# Shaping a nanobody interface against the toxin RelE

The target was RelE, the toxin of a bacterial addiction module, from the candidate phyla; the sequence may represent one domain of the protein. The site was a patch where helices and strands meet, with aromatic side chains flanked by charged ones.

Target sequence: MKEKKFTIRFSNKAYHSFKRILQEWQHRVEEAISSLAQSPFYGKKMWGKFQAKRHLRVWPYRIIYEVKEKENLIYILNIAQRRSIGYKCFF

Starting nanobody (VHH): EVQLAESGGGLVEPGGSLRLSCAASGRTLFINDMGWGRQAPGKQRELVATITIGGSTKYVDSVKGRFTISRDNAKNTVYLQMNSLKPEDTAVYYCNANLVIPGGPDVTSWGQGTQVTVSS

Structure prediction before any mutation:
């Protein structure tokens, strides 16, 4: 049966960032990313030079992604902490 | 590097069912597309079912409607439910993990395999 389904792929940067996610938050990040397959535009649009990109907040992380509609692709660009340098200072 | 371990194989009569499990140690399976391949005696290994990160599934025609792949990311486990088994399903079944980084090489991992034998 042919249905329009979005593929999820990780950039190299996002892949490495995913590996550094703290264990207690990992499942929440996974659930949020998985849900994008059904709701690709759920994340908020980013402003300025990042207008093609969206972000989805899963405290203490942000998932930065892009929807490539013609390719049915959700491209995970980064998973960043609010401090931008990846420190675990909130815990 | 992900290490994959299959279980659930065995001997079953035609028309029977088996559920194969694939568990990973070391690293989460979440970022991988997962699958099951099989290799019958004297034949090349063929990929029979796949499931993506987002949950989309694909099957070869010979198993459609009979086999169901699923994943449980919380348990770091992938399953293959095999119903209405036929003698031609006899093979060693292998779990497959495929990491795809656009612009980079694919990284593929296979388990050791579990024997499925369908005979009277």
């Amino acid at each position: 049966m042919k249905e329009k389904k979005f593929t999820i792929r990780f950039s190299n940067k996002a892949y490495h960032s995913f590996k550094r996610i703290l264990q207690e938050w990992q499942h929440r990040v996974e659930e949020a990313i998985s849900s994008l397959a059904q709701s690709p535009f759920y994340g908020k649009k980013m402003w300025g030079k990042f207008q093609a990109k969206r972000h989805l907040r899963v405290w203490p992380y942000r998932i930065i992604y892009e929807v490539k509609e013609k390719e049915n692709l959700i491209y995970i660009l980064n998973i960043a902490q609010r401090r931008s340098i990846g420190y675990k200072c909130f815990f | 590097e992900v290490q994959l371990a299959e279980s659930g194989g065995g001997l079953v009569e035609p028309g029977g069912s088996l559920r194969l499990s694939c568990a990973a140690s070391g690293r989460t399976l979440f970022i991988n597309d997962m699958g099951w391949g099989r290799q019958a005696p004297g034949k090349q290994r063929e990929l029979v079912a796949t499931i993506t990160i987002g949950g989309s599934t694909k099957y070869v025609d010979s198993v459609k409607g009979r086999f169901t792949i699923s994943r449980d990311n919380a348990k770091n486990t992938v399953y293959l439910q095999m119903n209405s088994l036929k003698p031609e399903d006899t093979a060693v079944y292998y779990c497959n993990a495929n990491l795809v980084i656009p612009g980079g090489p694919d990284v593929t991992s296979w388990g050791q395999g579990t024997q499925v034998t369908v005979s009277s």

All structures and outcomes were computed rather than measured, with changes in binding inferred from how a structure prediction model rated each variant's interface. Residues are numbered sequentially along each chain, without an antibody numbering scheme.

At the start, the nanobody's CDR1 loop lay against target F10, Y15 and F18, CDR2 met the strand bearing target I8, and CDR3 reached target R9, N12, Y15 and Y75. Each round mutated the parent sequence, meaning the best nanobody so far.

## Round 1: R27→W, D33→W, I53→F

R27→W and D33→W in CDR1, with I53→F in CDR2, gave a far poorer predicted binder. In the parent, R27 hydrogen-bonded to target Y15, D33 formed a salt bridge with target R9, and I53 rested against target I8 and F10. The variant could not be placed reliably on the target. Lost charge pairing and added bulk were both plausible causes, but their effects could not be separated.

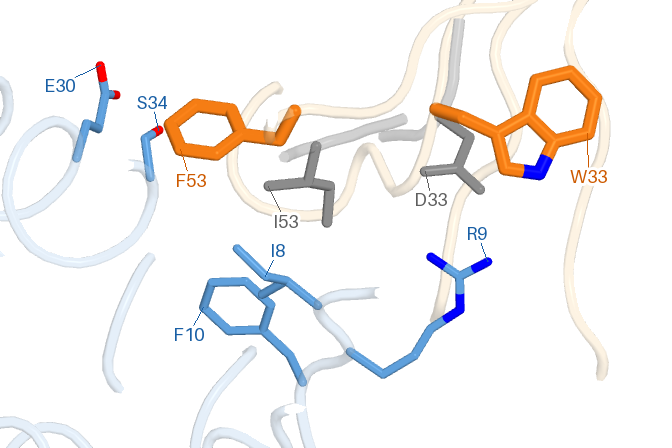
I53→F and D33→W laid onto the parent's pose near target I8, R9 and F10, with old side chains gray, new ones orange and target residues blue. These views use one predicted model apiece and draw its polar contacts as dashes; only those that persist from model to model count as bonds in the text.

## Round 2: D33→P

The single CDR1 mutation D33→P was predicted to destabilize the complex severely. Proline could not replace the aspartate's salt bridge to target R9, and no dependable pose emerged. This suggested that the charge pair mattered, although proline also restricts the backbone and may have distorted the loop.

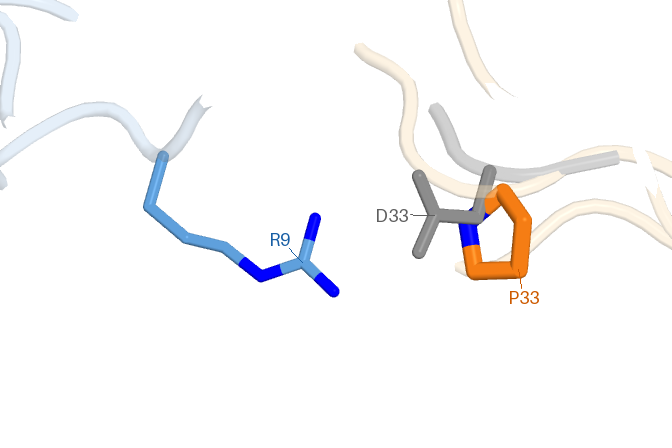
D33→P overlaid on the parent's pose beside target R9.

## Round 3: F30→Y

With F30→Y in CDR1, the design scored far below the parent sequence. Binder F30 had nestled among target F10, F18, E30 and I33, whereas the variant's position was uncertain. Tyrosine adds only a hydroxyl, so this largely nonpolar pocket probably lacked either the room or a hydrogen-bonding partner for it.

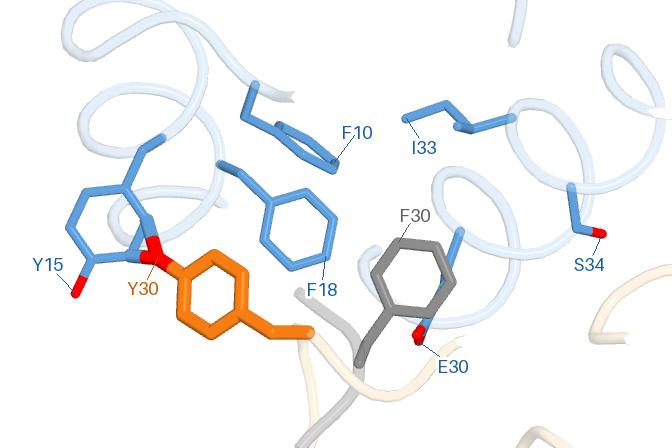
F30→Y among target F10, F18, E30 and I33.

## Round 4: I31→L, S56→T, P102→D

Together, I31→L in CDR1, S56→T in CDR2 and P102→D in CDR3 were expected to reduce affinity sharply. I31 had contacted target F10, Y15 and F18, S56 had grazed target K5, and P102 had lain against target R9 and Y75. An aspartate near an arginine might look attractive, but no trustworthy pose showed such a pairing. Altered packing at binder position 31 or 102 could have been responsible.

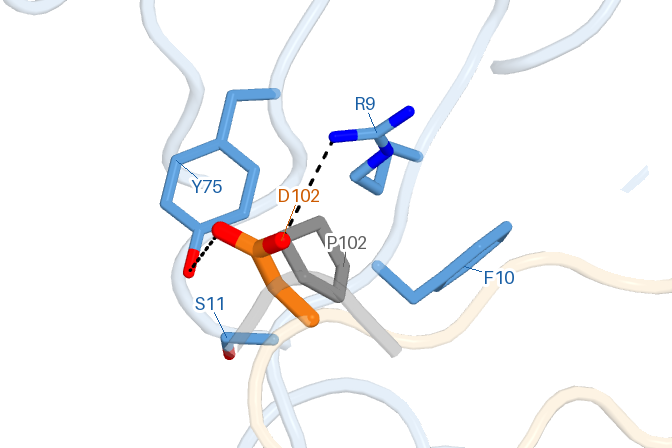
P102→D near target R9 and Y75.

## Round 5: F30→D, L99→Y, I101→T

A much poorer predicted binder resulted from F30→D in CDR1 with L99→Y and I101→T in CDR3. Both CDR3 residues had touched target Y15, and I101 also met target N12. The new contacts could not be established. Putting a carboxylate in the phenylalanine's pocket, close to target E30, was a likely liability, though the other mutations may have contributed.

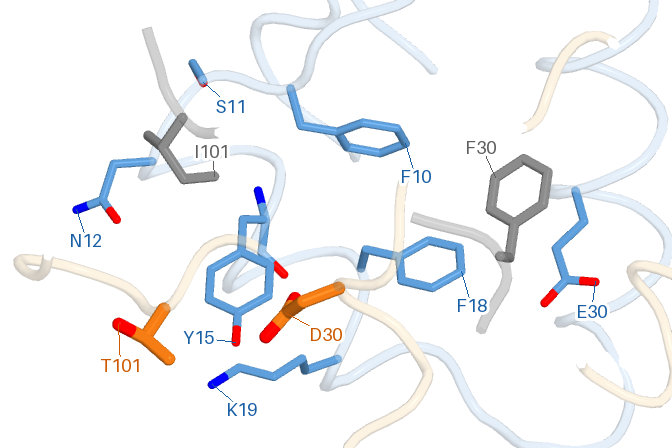
F30→D and I101→T laid onto the parent's pose, with target F10, N12, Y15, F18 and E30.

## Round 6: G54→L

G54→L in CDR2 scored far below the parent, which was still the starting design. The glycine had only brushed target I8 and A37, and the leucine variant found no convincing placement. Such light contact did not explain the loss; the loop may have needed glycine's small size or backbone freedom.

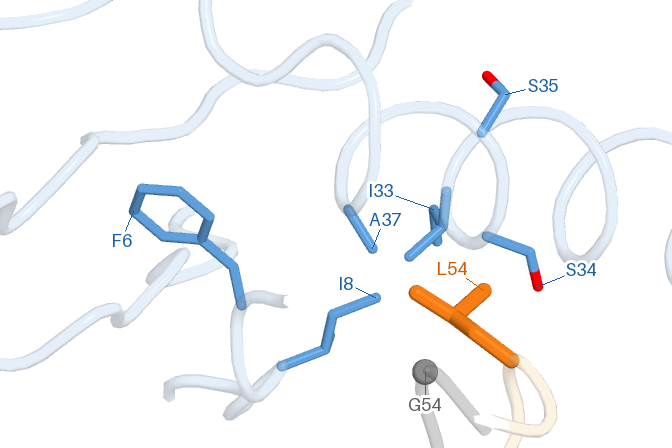
G54→L near target I8, S34 and A37.

## Round 7: T52→R

T52→R in CDR2 was expected to enhance affinity and was carried forward. Threonine had made no consistent contact, while the longer arginine reached target T7 with a hydrogen bond. Elsewhere, the backbone of binder R27 gained a hydrogen bond to target Q26, and binder T28 met target K19. These gains apparently outweighed placing a positive charge near target R9.

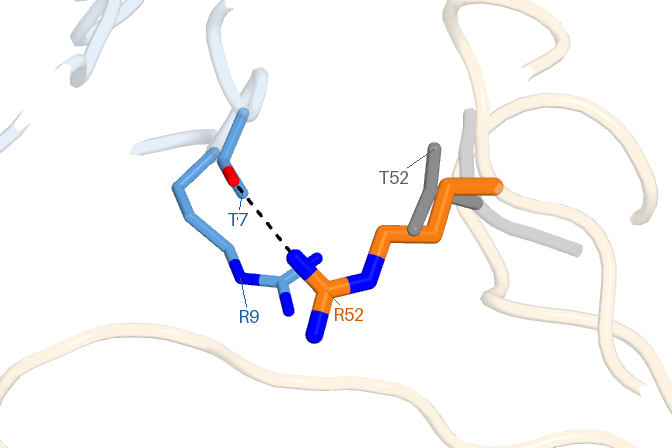
T52→R beside target T7 and R9.

## Round 8: I53→N

I53→N in CDR2 made a better predicted binder, which became the parent sequence. Isoleucine had leaned on target I8 and F10. Asparagine kept the I8 contact and hydrogen-bonded to that residue's backbone, while binder R52 settled against target T7. An exposed strand backbone offers polar partners that a hydrocarbon cannot use, which may explain the improvement despite the loss of some CDR1 contacts, including those gained in round 7.

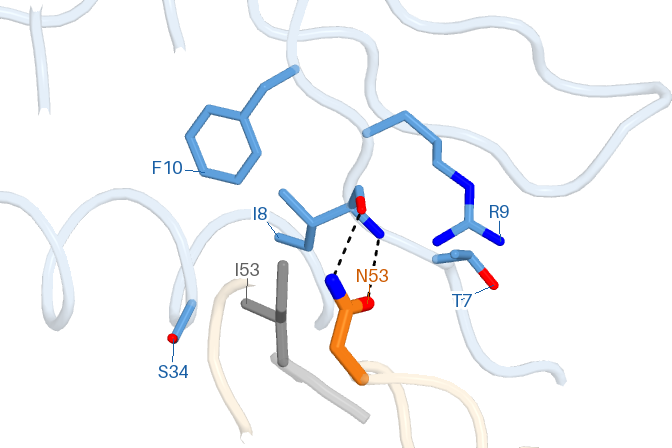
I53→N alongside target T7, I8, R9 and F10.

## Round 9: F30→K, R52→W, G54→F

Combining F30→K in CDR1 with R52→W and G54→F in CDR2 was predicted to destabilize the complex greatly. The mutations put a charge where F30 had filled the pocket, removed the arginine lying against target T7, and enlarged a glycine that had skimmed target K5 and F6. No reliable pose remained, and any of these changes could have done the damage.

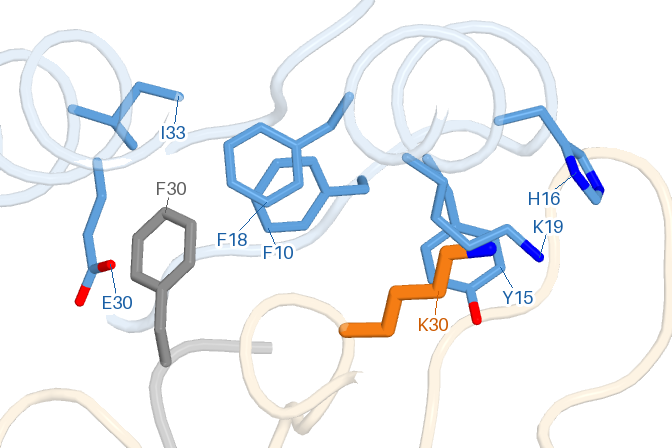
F30→K superimposed on the parent's pose amid target F10, F18, E30 and I33.

## Round 10: R52→T, N53→I, T108→D

The CDR2 reversions R52→T and N53→I, joined by T108→D in CDR3, scored far below the parent. Binder I53 regained target F10, but the contact with target T7 and the hydrogen bond to target I8 disappeared. The pose shifted, and binder V100 and P102 lost touch with target R9. Undoing two favorable mutations probably accounted for much of the decline. Binder position 108 made no steady contact before or after, but an indirect effect remained possible.

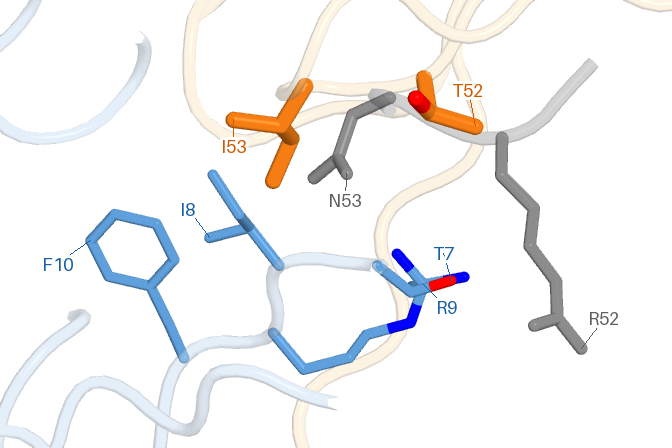
N53→I and R52→T beside target T7, I8, R9 and F10.

## Round 11: R27→F, T28→L, P102→I

R27→F and T28→L in CDR1, with P102→I in CDR3, were predicted to stabilize the complex, and all were kept. In the parent's pose, R27 had a hydrogen bond to target Q26 and a salt bridge to target E30. F27 gave these up and lay against target F18 and K19. L28 covered target Y15 and F18, where threonine had lacked a stable contact.

I102 retained proline's packing against target R9 and Y75 and added backbone-to-backbone hydrogen bonds with target F10 and N12, plausibly helped by the amide hydrogen that proline lacks. Binder P105 also replaced L99 against target Y15. The gain could not be assigned to any one mutation.

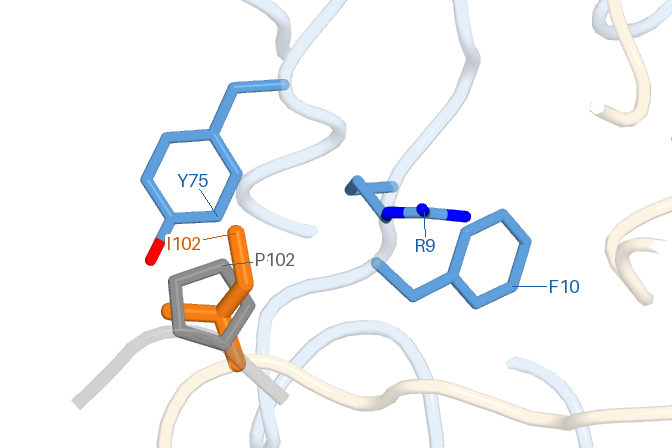
P102→I with target R9, F10 and Y75.

## Round 12: L28→W

L28→W in CDR1 gave a poorer predicted binder, so leucine stayed. Tryptophan kept target Y15 and F18, reached target F10 and K19, and hydrogen-bonded through its backbone to target E30. However, binder F27 lost target K19, and binder P105 lost target Y15. The large ring seemed to gain its contacts at its neighbors' expense.

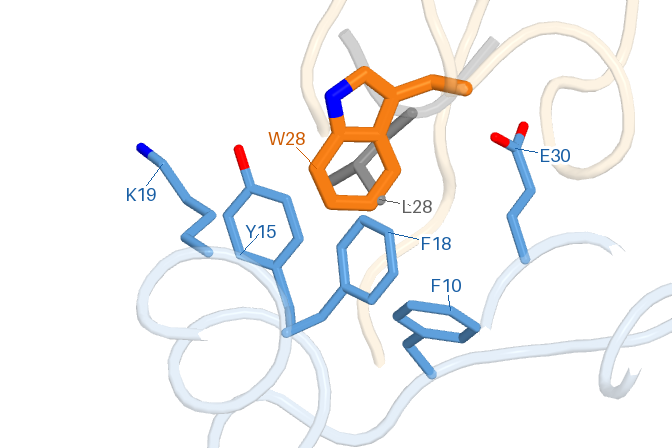
L28→W among target F10, Y15, F18, K19 and E30.

## Round 13: N53→A

N53→A in CDR2 was expected to reduce affinity greatly. Alanine lost both the packing and the hydrogen bond at target I8. Binder R52 also came away from target T7, and binder F30 from target F10. This single mutation supported the idea that asparagine anchored CDR2 to the strand.

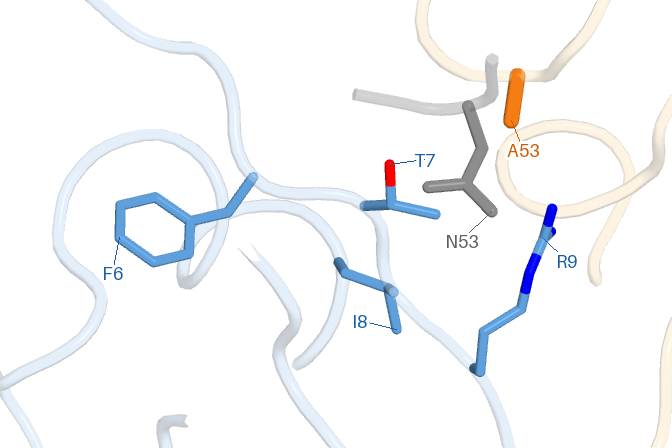
N53→A next to target T7, I8 and R9.

## Round 14: G55→Y

The CDR2 variant G55→Y scored far below the parent sequence. Tyrosine turned a glancing contact with target K5 into firmer packing, but binder R52 no longer rested on target T7, and binder L99 and V107 replaced P105 at target Y15. These exchanges did not clearly explain so large a drop; as at position 54, the loop may have depended on glycine's flexibility.

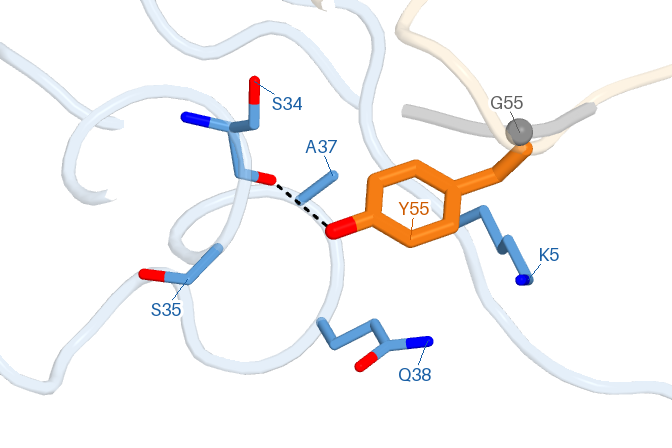
G55→Y near target K5, A37 and Q38, with the parent laid onto the variant's pose.

## Round 15: I102→V

I102→V in CDR3 scored about level with the parent, which was retained. Valine gave up packing against target R9 but preserved the contact with target Y75 and the backbone hydrogen bonds to target F10 and N12. Isoleucine's extra carbon therefore appeared to contribute little.

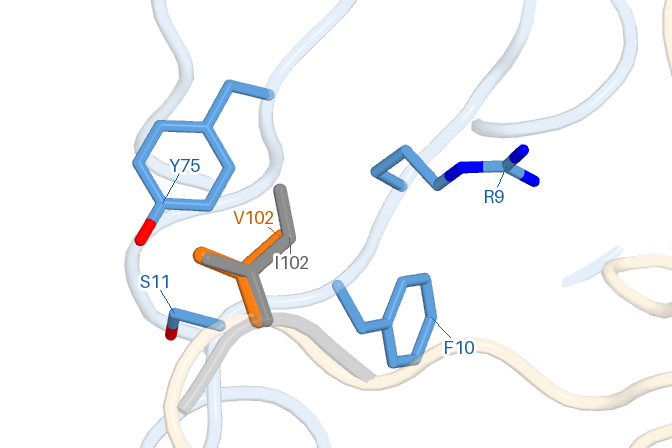
I102→V beside target R9, F10 and Y75.

## Round 16: F30→L, D33→E, G103→M

F30→L and D33→E in CDR1, with G103→M in CDR3, produced a far poorer predicted binder. F30 had sat against target F10, E30 and I33, D33 had paired with target R9, and G103 had just reached target N12. The variant's binding mode was unresolved. Preserving hydrophobicity and charge may not have been enough once shape and reach changed, though losing the glycine could equally have mattered.

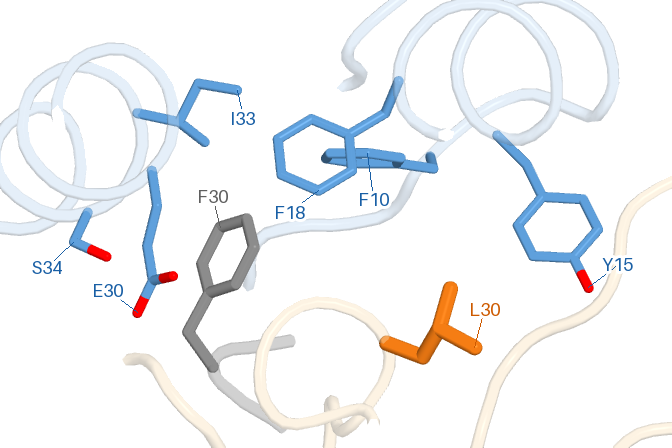
F30→L laid onto the parent's pose among target F10, F18, E30 and I33.

## The resulting design

The best design came from round 11. It carried R27→F, T28→L, T52→R, I53→N and P102→I, and was a far better predicted binder than the start, with a confidently modelled interface.

Final sequence: EVQLAESGGGLVEPGGSLRLSCAASGFLLFINDMGWGRQAPGKQRELVATIRNGGSTKYVDSVKGRFTISRDNAKNTVYLQMNSLKPEDTAVYYCNANLVIIGGPDVTSWGQGTQVTVSS

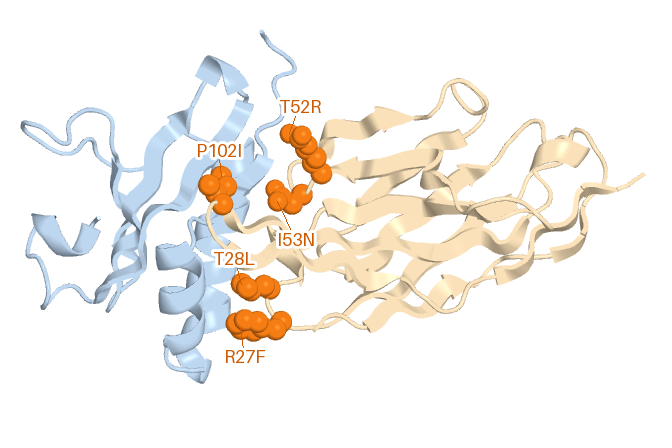
The final complex, with the target pale blue, the nanobody pale orange and side chains that differ from the start as orange spheres.

## What this target wanted from a binder

The predictions favored a nonpolar CDR1 surface, formed by F27, L28, F30 and I31, over target F10, Y15 and F18. Every variant that replaced binder F30 fared far worse, although only tyrosine was tested alone. The same held for binder D33, the partner of target R9, where only proline was tested alone.

Along the target strand, the predictions favored polar side chains in CDR2: a long arginine at 52 to reach target T7, and asparagine at 53 to bond with the backbone of target I8. In CDR3, V100, I101 and P105 supplied packing, while isoleucine and valine served about equally at 102, both pairing with the target backbone.

The changes to avoid, according to the predictions, were bulky replacements for binder G54 and G55, tryptophan at 28, alanine at 53, proline at 33 and even an added hydroxyl at 30.